Designing a nanobody against a bacterial mRNA interferase

The target was a bacterial mRNA interferase: MVISQGEVWWADIPPPAGSEAGFRRPVVVVQGDALNRSRIATVVCVPLTGNLKWADAPGNVLLGARSTKLSKDSVANVSQIVALDKSFLTERVAKLSPSKVELVLSGIDVVLGR

The starting nanobody, numbered sequentially along its chain, was: QVQLVESGGGLVQAGGSLRLSCAASGFTFSKSFMAWFRRAPGKEREFVAAIRVRDGRTFYTDSVKGRFTISRDHAKNTVSLQMNSLRPEDTAVYYCATTDESDFKNYWGQGTRVTVSA

Structure prediction before any mutation:
């Protein structure tokens, strides 16, 4: 399975103990391609939510349905960055433009205080 | 419109069993990732069990492993939670939950109450 930075995938995110269900939702791959080509079993992703009120949160990125090829607009919720086993990525949907990838990466920098 | 309706709750003595059901409609059940959560009095909602409906892969919180079994029924669009060897600390309202693929939002049922007496 080949995974590249900036790709949008459906993922089956396992629920964390004692919190809300993770569920099936789209994610953006933010892991760099050097690691994506390696034997590492995991991939670092940012989940997407259809709850557009989250677009106002620091670092979050509104992604249009045309950019993601999903049925609705969504928000890359950068504070929820997560490492997933690659087997949890089930269906490739799209690849974001380089400019959209840079927006998401810049949003992660905000979360990290960089 | 997503609807999740839980049933099967009740009063049971410690060591007993209950089977909860969640009837699901308004979304593509066969592609869904369904979960049970619970909320004990005065506590936050916590994860119990989940099932990936497509292939039946299951996930459990540590405290219920070996005692609870989650299952799905494609024909009835239902998810069940078989709860065996019940303990008083299992007392909670149990909620069925999922994410709708069409809007990427989480949905919850109204809950079903389980009381385990000593």
């Amino acid at each position: 399975m080949v995974i590249s930075q900036g790709e949008v995938w459906w993922a089956d995110i396992p629920p964390p103990a004692g919190s809300e269900a993770g569920f099936r939702r789209p994610v953006v791959v933010v892991q760099g391609d050097a690691l994506n080509r390696s034997r590492i079993a995991t991939v670092v992703c940012v989940p997407l939510t259809g709850n557009l009120k989250w677009a106002d949160a620091p670092g979050n990125v509104l992604l249009g349905a045309r950019s993601t090829k999903l049925s609705k607009d969504s928000v890359a919720n950068v504070s929820q960055i997560v490492a997933l086993d690659k087997s949890f990525l089930t269906e490739r949907v799209a690849k974001l433009s380089p400019s959209k990838v840079e927006l998401v990466l810049s949003g992660i920098d905000v979360v990290l205080g960089r | 419109q997503v609807q999740l309706v839980e049933s099967g709750g009740g009063l049971v003595q410690a060591g007993g069993s209950l089977r909860l059901s969640c009837a699901a409609s308004g979304f593509t059940f066969s592609k869904s990732f369904m979960a049970w959560f619970r909320r004990a009095p005065g506590k936050e909602r916590e994860f119990v069990a989940a099932i990936r409906v497509r292939d039946g892969r299951t996930f459990y919180t540590d405290s219920v492993k070996g005692r609870f079994t989650i299952s799905r029924d494609h024909a009835k669009n239902t998810v069940s939670l078989q709860m065996n060897s019940l303990r008083p600390e299992d007392t909670a309202v149990y909620y069925c939950a999922t994410t709708d693929e069409s809007d990427f939002k989480n949905y919850w049922g109204q809950g079903t109450r389980v009381t385990v007496s000593a």

All structures and binding effects described here were predicted by computation, and none was measured in a laboratory.

1. We begin with N106E in the binder's CDR3, where Asn106 touched target Phe23 and hydrogen-bonded to Arg25. Predicted affinity fell, so the starting design remained the parent. The mutant had no reliable bound structure, but glutamate may have been too long to preserve asparagine's geometry.

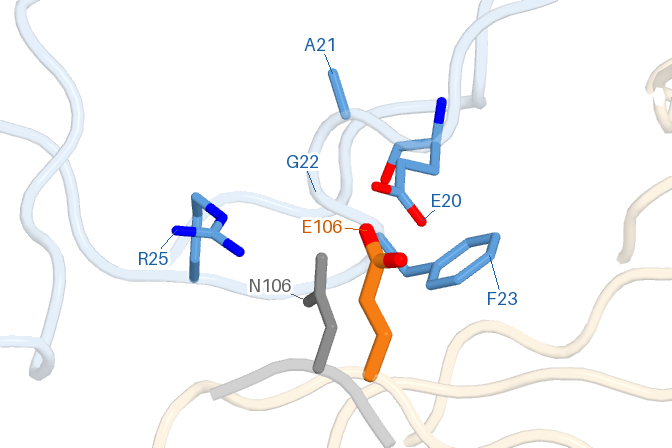
N106E near target Phe23 and Arg25, with the old side chain gray, the new one orange and target residues blue. These views use one predicted model apiece and draw its polar contacts as dashes; the description keeps to bonds found in a majority of the models.

2. F33I changed a CDR1 ring that lay against target Asp12, Ile13, Pro14, Pro15 and Phe23. Predicted affinity rose sharply, and this mutant became the parent. Ile33 retained only Asp12, Pro15 and Phe23, suggesting that a compact, branched shape fitted better despite touching less.

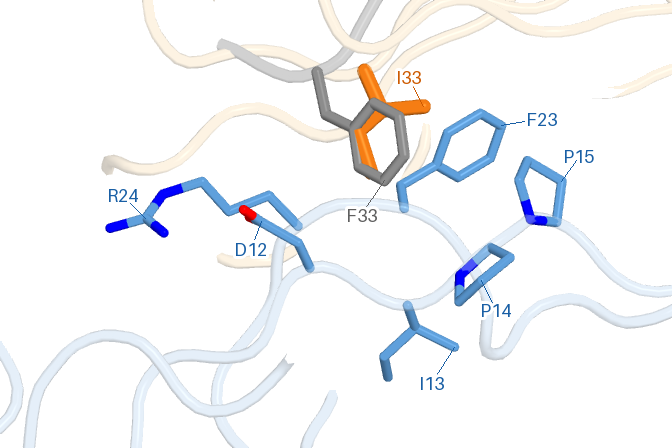
F33I beside target Asp12, Pro15 and Phe23.

3. Next came R52K in CDR2 and S102Y in CDR3. Arg52 formed a salt bridge with target Asp12, and the Ser102 backbone hydrogen-bonded to target Ser71. The mutant ranked far lower and could not be placed with confidence. Lysine may have paired less well with Asp12, or tyrosine may have crowded the loop.

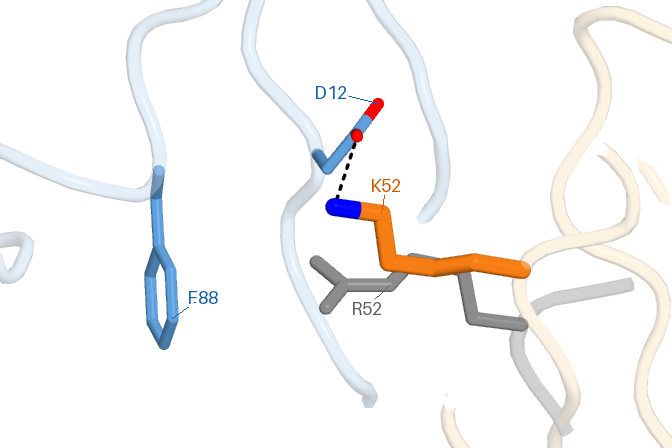
R52K with target Asp12 and Phe88.

4. I33L was paired with E101T in CDR3. Ile33 contacted target Asp12, Pro15 and Phe23, while Glu101 rested on target Trp10 and formed a salt bridge with Arg24. Predicted affinity fell steeply. With no trustworthy complex, either the altered branching or the lost charge could have been responsible.

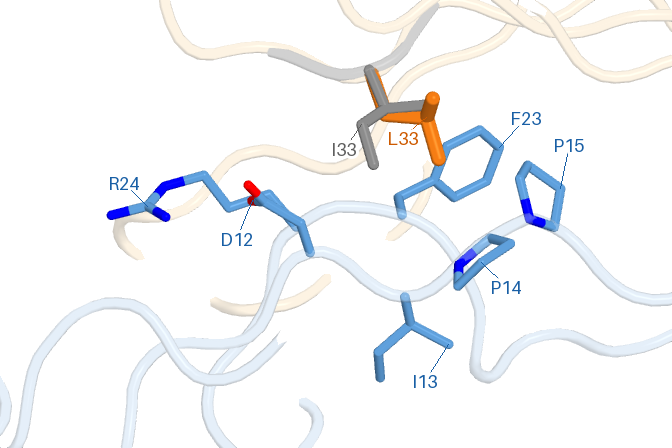
I33L overlaid on the parent's pose, near target Asp12, Pro15 and Phe23.

5. K31L and F104Y came together. Lys31 in CDR1 grazed target Arg24, whereas Phe104 in CDR3 sat in a pocket of target Trp10, Pro26, Thr49, Gly50, Leu70, Lys72 and Ser74. The ranking was essentially unchanged, and the parent stayed. Tyr104 added hydrogen bonds to target Ser71 and the Lys72 backbone. Ile33 lost target Pro15 and Ser102 lost its bond to Ser71, perhaps offsetting that gain.

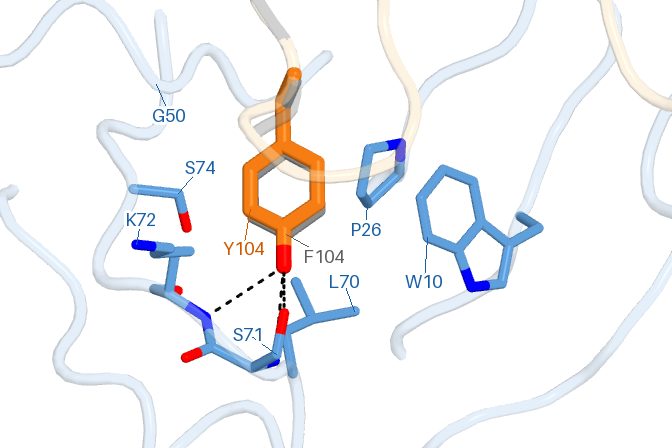
F104Y among target Trp10, Pro26, Ser71 and Lys72.

6. S102N and F104V changed the serine bonded to target Ser71 and the ring in that pocket. This mutant ranked far below the parent. No dependable structure emerged, though valine was probably too small to fill the pocket, and Asn102 may also have contributed.

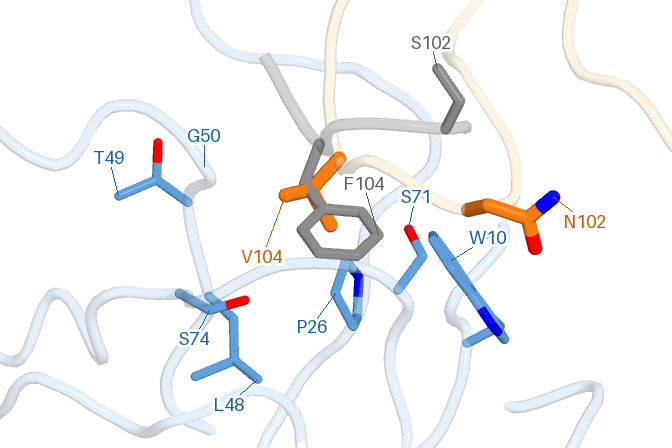
F104V and S102N near target Trp10, Pro26 and Ser71.

7. E101T alone replaced the glutamate that met target Trp10 and Arg24. Predicted affinity held about level, and the parent was retained. Thr101 touched both residues without a salt bridge, so the charge appeared dispensable. That implicated Leu33, alone or in combination, in the fourth mutant's fall.

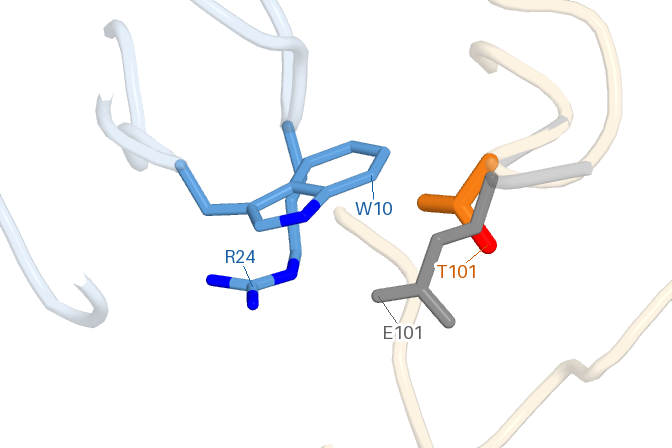
E101T beside target Trp10 and Arg24.

8. I33R and A50E introduced charges where Ile33 met target Asp12, Pro15 and Phe23, and where Ala50 in CDR2 met Pro15. A large fall in predicted affinity followed. The binding arrangement was uncertain, but long, charged side chains probably suited this largely nonpolar patch poorly.

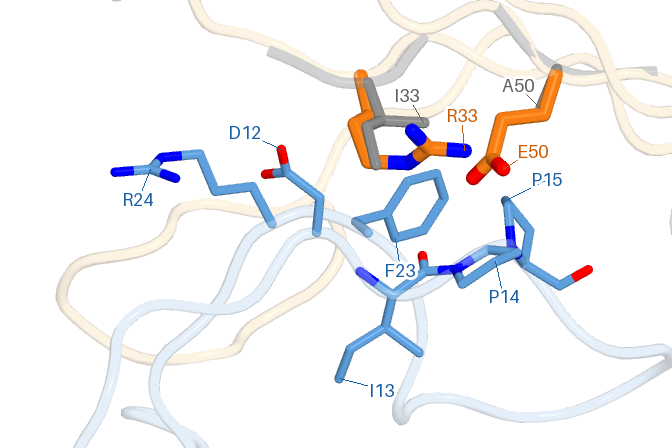
I33R and A50E overlaid on the parent's pose, near target Asp12, Pro15 and Phe23.

9. T99S and S102H both lay in CDR3. Thr99 touched target Phe23, Arg24 and Arg25, hydrogen-bonding to the last, and the Ser102 backbone bonded to target Ser71. The mutant ranked higher and became the parent. Ser99 kept Phe23 and now bonded to the Arg24 backbone, while His102 preserved the Ser71 bond. The smaller serine may have settled more comfortably, although neither substitution was tested alone.

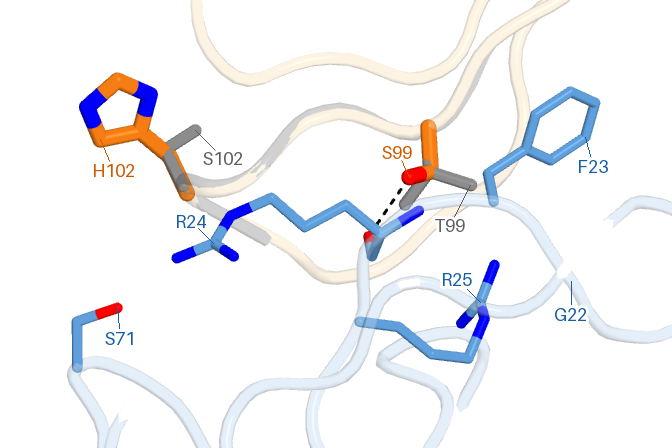
T99S and S102H with target Phe23, Arg24, Arg25 and Ser71.

10. A97V and S99G altered CDR3 residues that both touched target Phe23, with Ser99 also bonded to the Arg24 backbone. Predicted affinity fell a long way. Val97 still reached Phe23, but Gly99 only brushed the target. Contacts shifted elsewhere too: binder Arg54 lost its salt bridge to target Asp12, while binder Asp103 gained one to Lys72. Glycine may have loosened the loop, or valine may have displaced it.

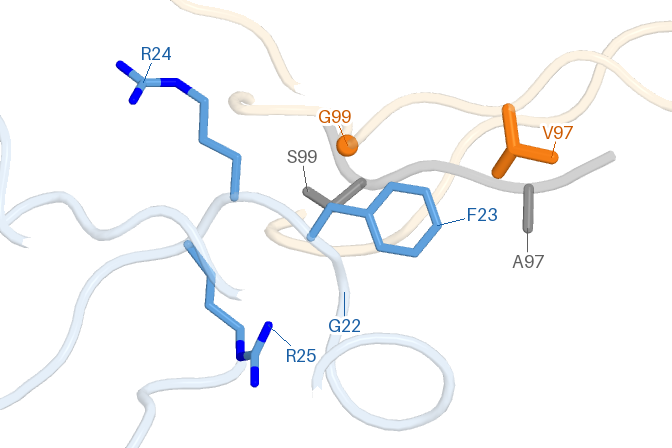
S99G and A97V near target Phe23 and Arg24.

11. K31L and K105T removed lysines, one skimming target Arg24 and the other, in CDR3, lying against target Gly50 and Asn51. The pair ranked lower. Both replacements kept those contacts, but binder Phe104 lost its backbone hydrogen bond to Gly50, hinting at a less well seated loop.

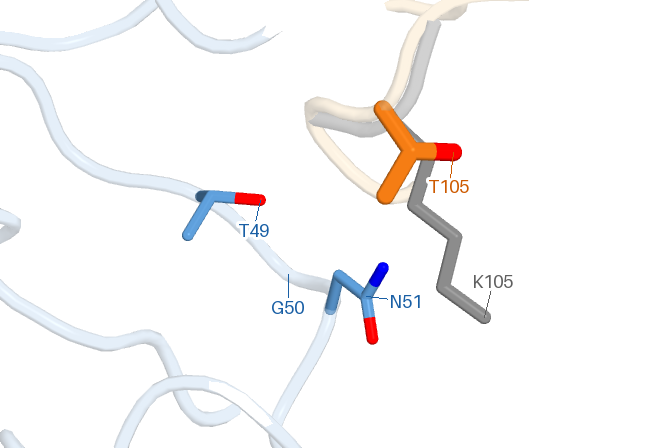
K105T beside target Gly50 and Asn51.

12. H102Y accompanied F104V. The His102 backbone bonded to target Ser71, and Phe104 filled the pocket beside target Trp10 and Pro26. The mutant ranked far lower, with no convincing placement. As in the sixth mutant, loss of the ring was the likeliest cause, though position 102 had again changed too.

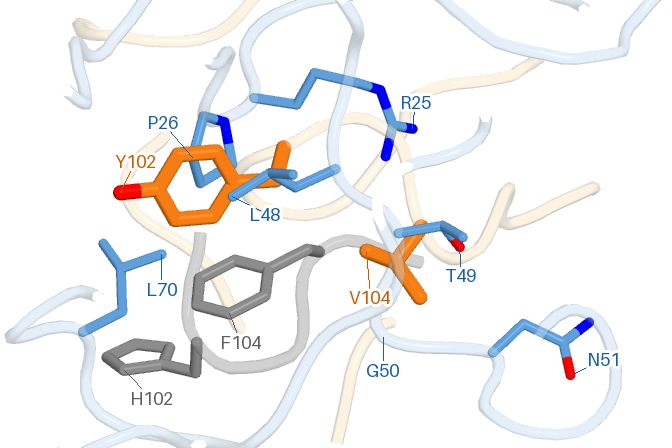
F104V and H102Y overlaid on the parent's pose, near target Pro26, Gly50 and Leu70.

13. E101F replaced a glutamate that, in this parent, contacted only target Trp10. Predicted affinity fell heavily, and the complex could not be modelled reliably. Since threonine had been tolerated earlier, the ring's bulk seemed a likelier problem than the missing charge.

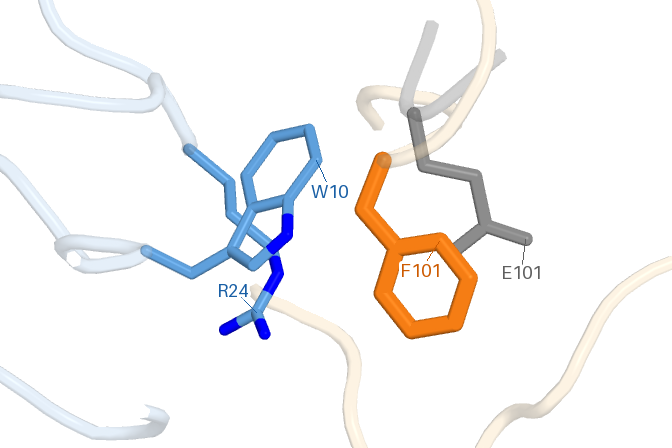
E101F with target Trp10 and Arg24.

14. D100N was combined with F104Y. Asp100 in CDR3 made no lasting target contact, while Phe104 occupied the pocket. Predicted affinity rose, and both substitutions were carried forward. Tyr104 kept the ring contacts and added hydrogen bonds to target Ser71 and the Lys72 backbone, as binder His102 lost its Ser71 bond. Asn100 found no steady partner. Because tyrosine had brought no net gain alongside K31L, the benefit may have depended on the surrounding loop or on removing the charge at 100.

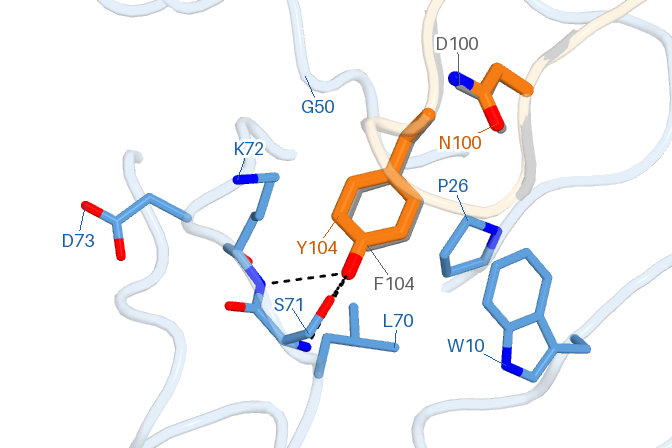
F104Y and D100N with target Trp10, Pro26, Ser71 and Lys72.

15. E101H and Y104L changed the glutamate against target Trp10 and the tyrosine in the pocket. The result ranked far below the parent. His101 still touched Trp10. Leu104 kept its backbone bonds but nestled against only Trp10 and Pro26, without the bonds to Ser71 and Lys72. An underfilled pocket was a plausible cause, though the histidine ring could have added to it.

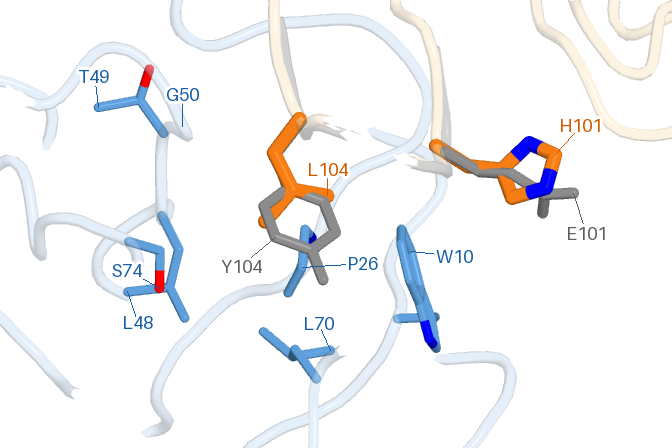
Y104L and E101H among target Trp10, Pro26, Gly50 and Leu70.

16. N106D altered an asparagine that touched target Phe23 and hydrogen-bonded to Arg25 and the Ser19 backbone. Predicted affinity fell. Asp106 made a salt bridge with Arg25 but lost Ser19. An amide can donate a hydrogen bond where a carboxylate cannot, which may explain why both acids fared worse here.

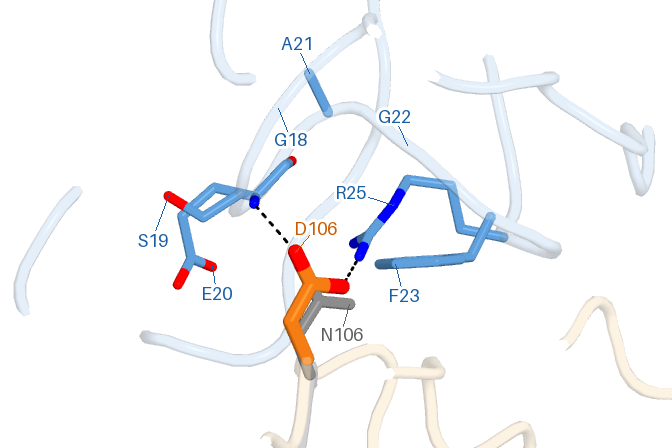
N106D near target Ser19, Phe23 and Arg25.

17. I33M came with R57W in CDR2. Ile33 touched target Asp12 and Phe23, and Arg57 leaned on target Phe88. The mutant ranked about level, leaving the parent in place. Met33 and binder framework Phe37 picked up target Pro15, and Trp57 reached target Pro14 as binder Phe59 lost it. The larger side chains seemed to rearrange the packing without improving it.

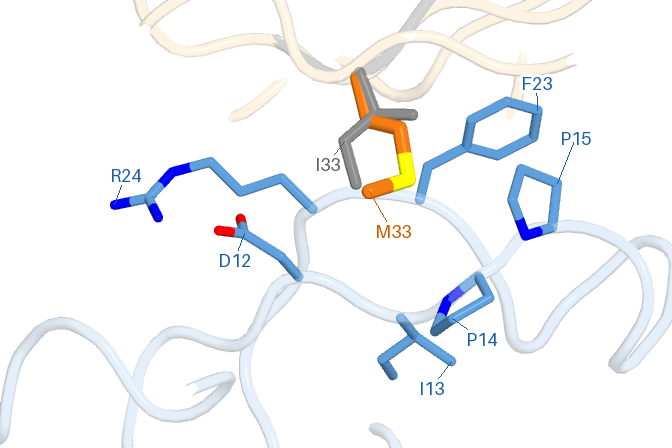
I33M beside target Asp12, Pro15 and Phe23.

The best design overall was the fourteenth mutant, which carried F33I, T99S, D100N, S102H and F104Y. It ranked far higher than the start, and its interface was predicted with confidence.

Its sequence was: QVQLVESGGGLVQAGGSLRLSCAASGFTFSKSIMAWFRRAPGKEREFVAAIRVRDGRTFYTDSVKGRFTISRDHAKNTVSLQMNSLRPEDTAVYYCATSNEHDYKNYWGQGTRVTVSA

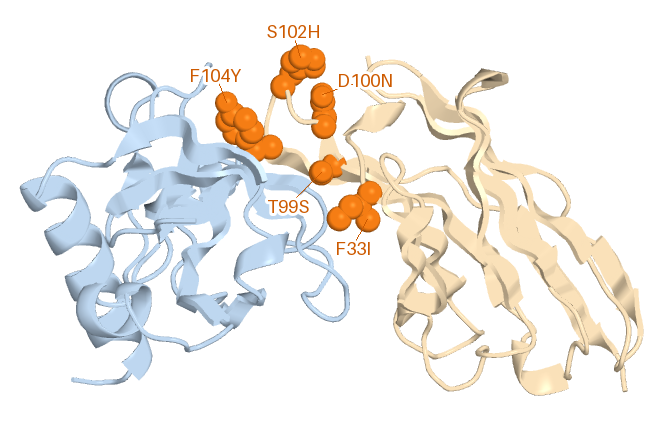
The whole final complex, with the target pale blue, the binder pale orange and side chains that differ from the start as orange spheres.

So what did this target want from a binder? The predictions favored an aromatic ring at binder position 104, filling the pocket around target Trp10, Pro26 and Leu70 while its backbone bonded to Arg25 and Gly50. Phenylalanine and tyrosine both served. Around target Phe23, they favored isoleucine at 33, the only gain traced to a single substitution, together with small residues at 97 and 99, a hydroxyl at 99 and a neutral amide at 106. Binder Arg52 and Arg54 paired with target Asp12, while binder Phe47, Ala50 and Phe59 covered target Pro15.

The predictions argued against an acid at 106 and phenylalanine at 101. With less certainty, because these substitutions came in pairs, they also disfavored valine or leucine at 104, leucine at 33, charges at 33 and 50, and glycine at 99. Throughout, a side chain's shape and hydrogen bonding appeared to matter more than simply adding contacts or salt bridges.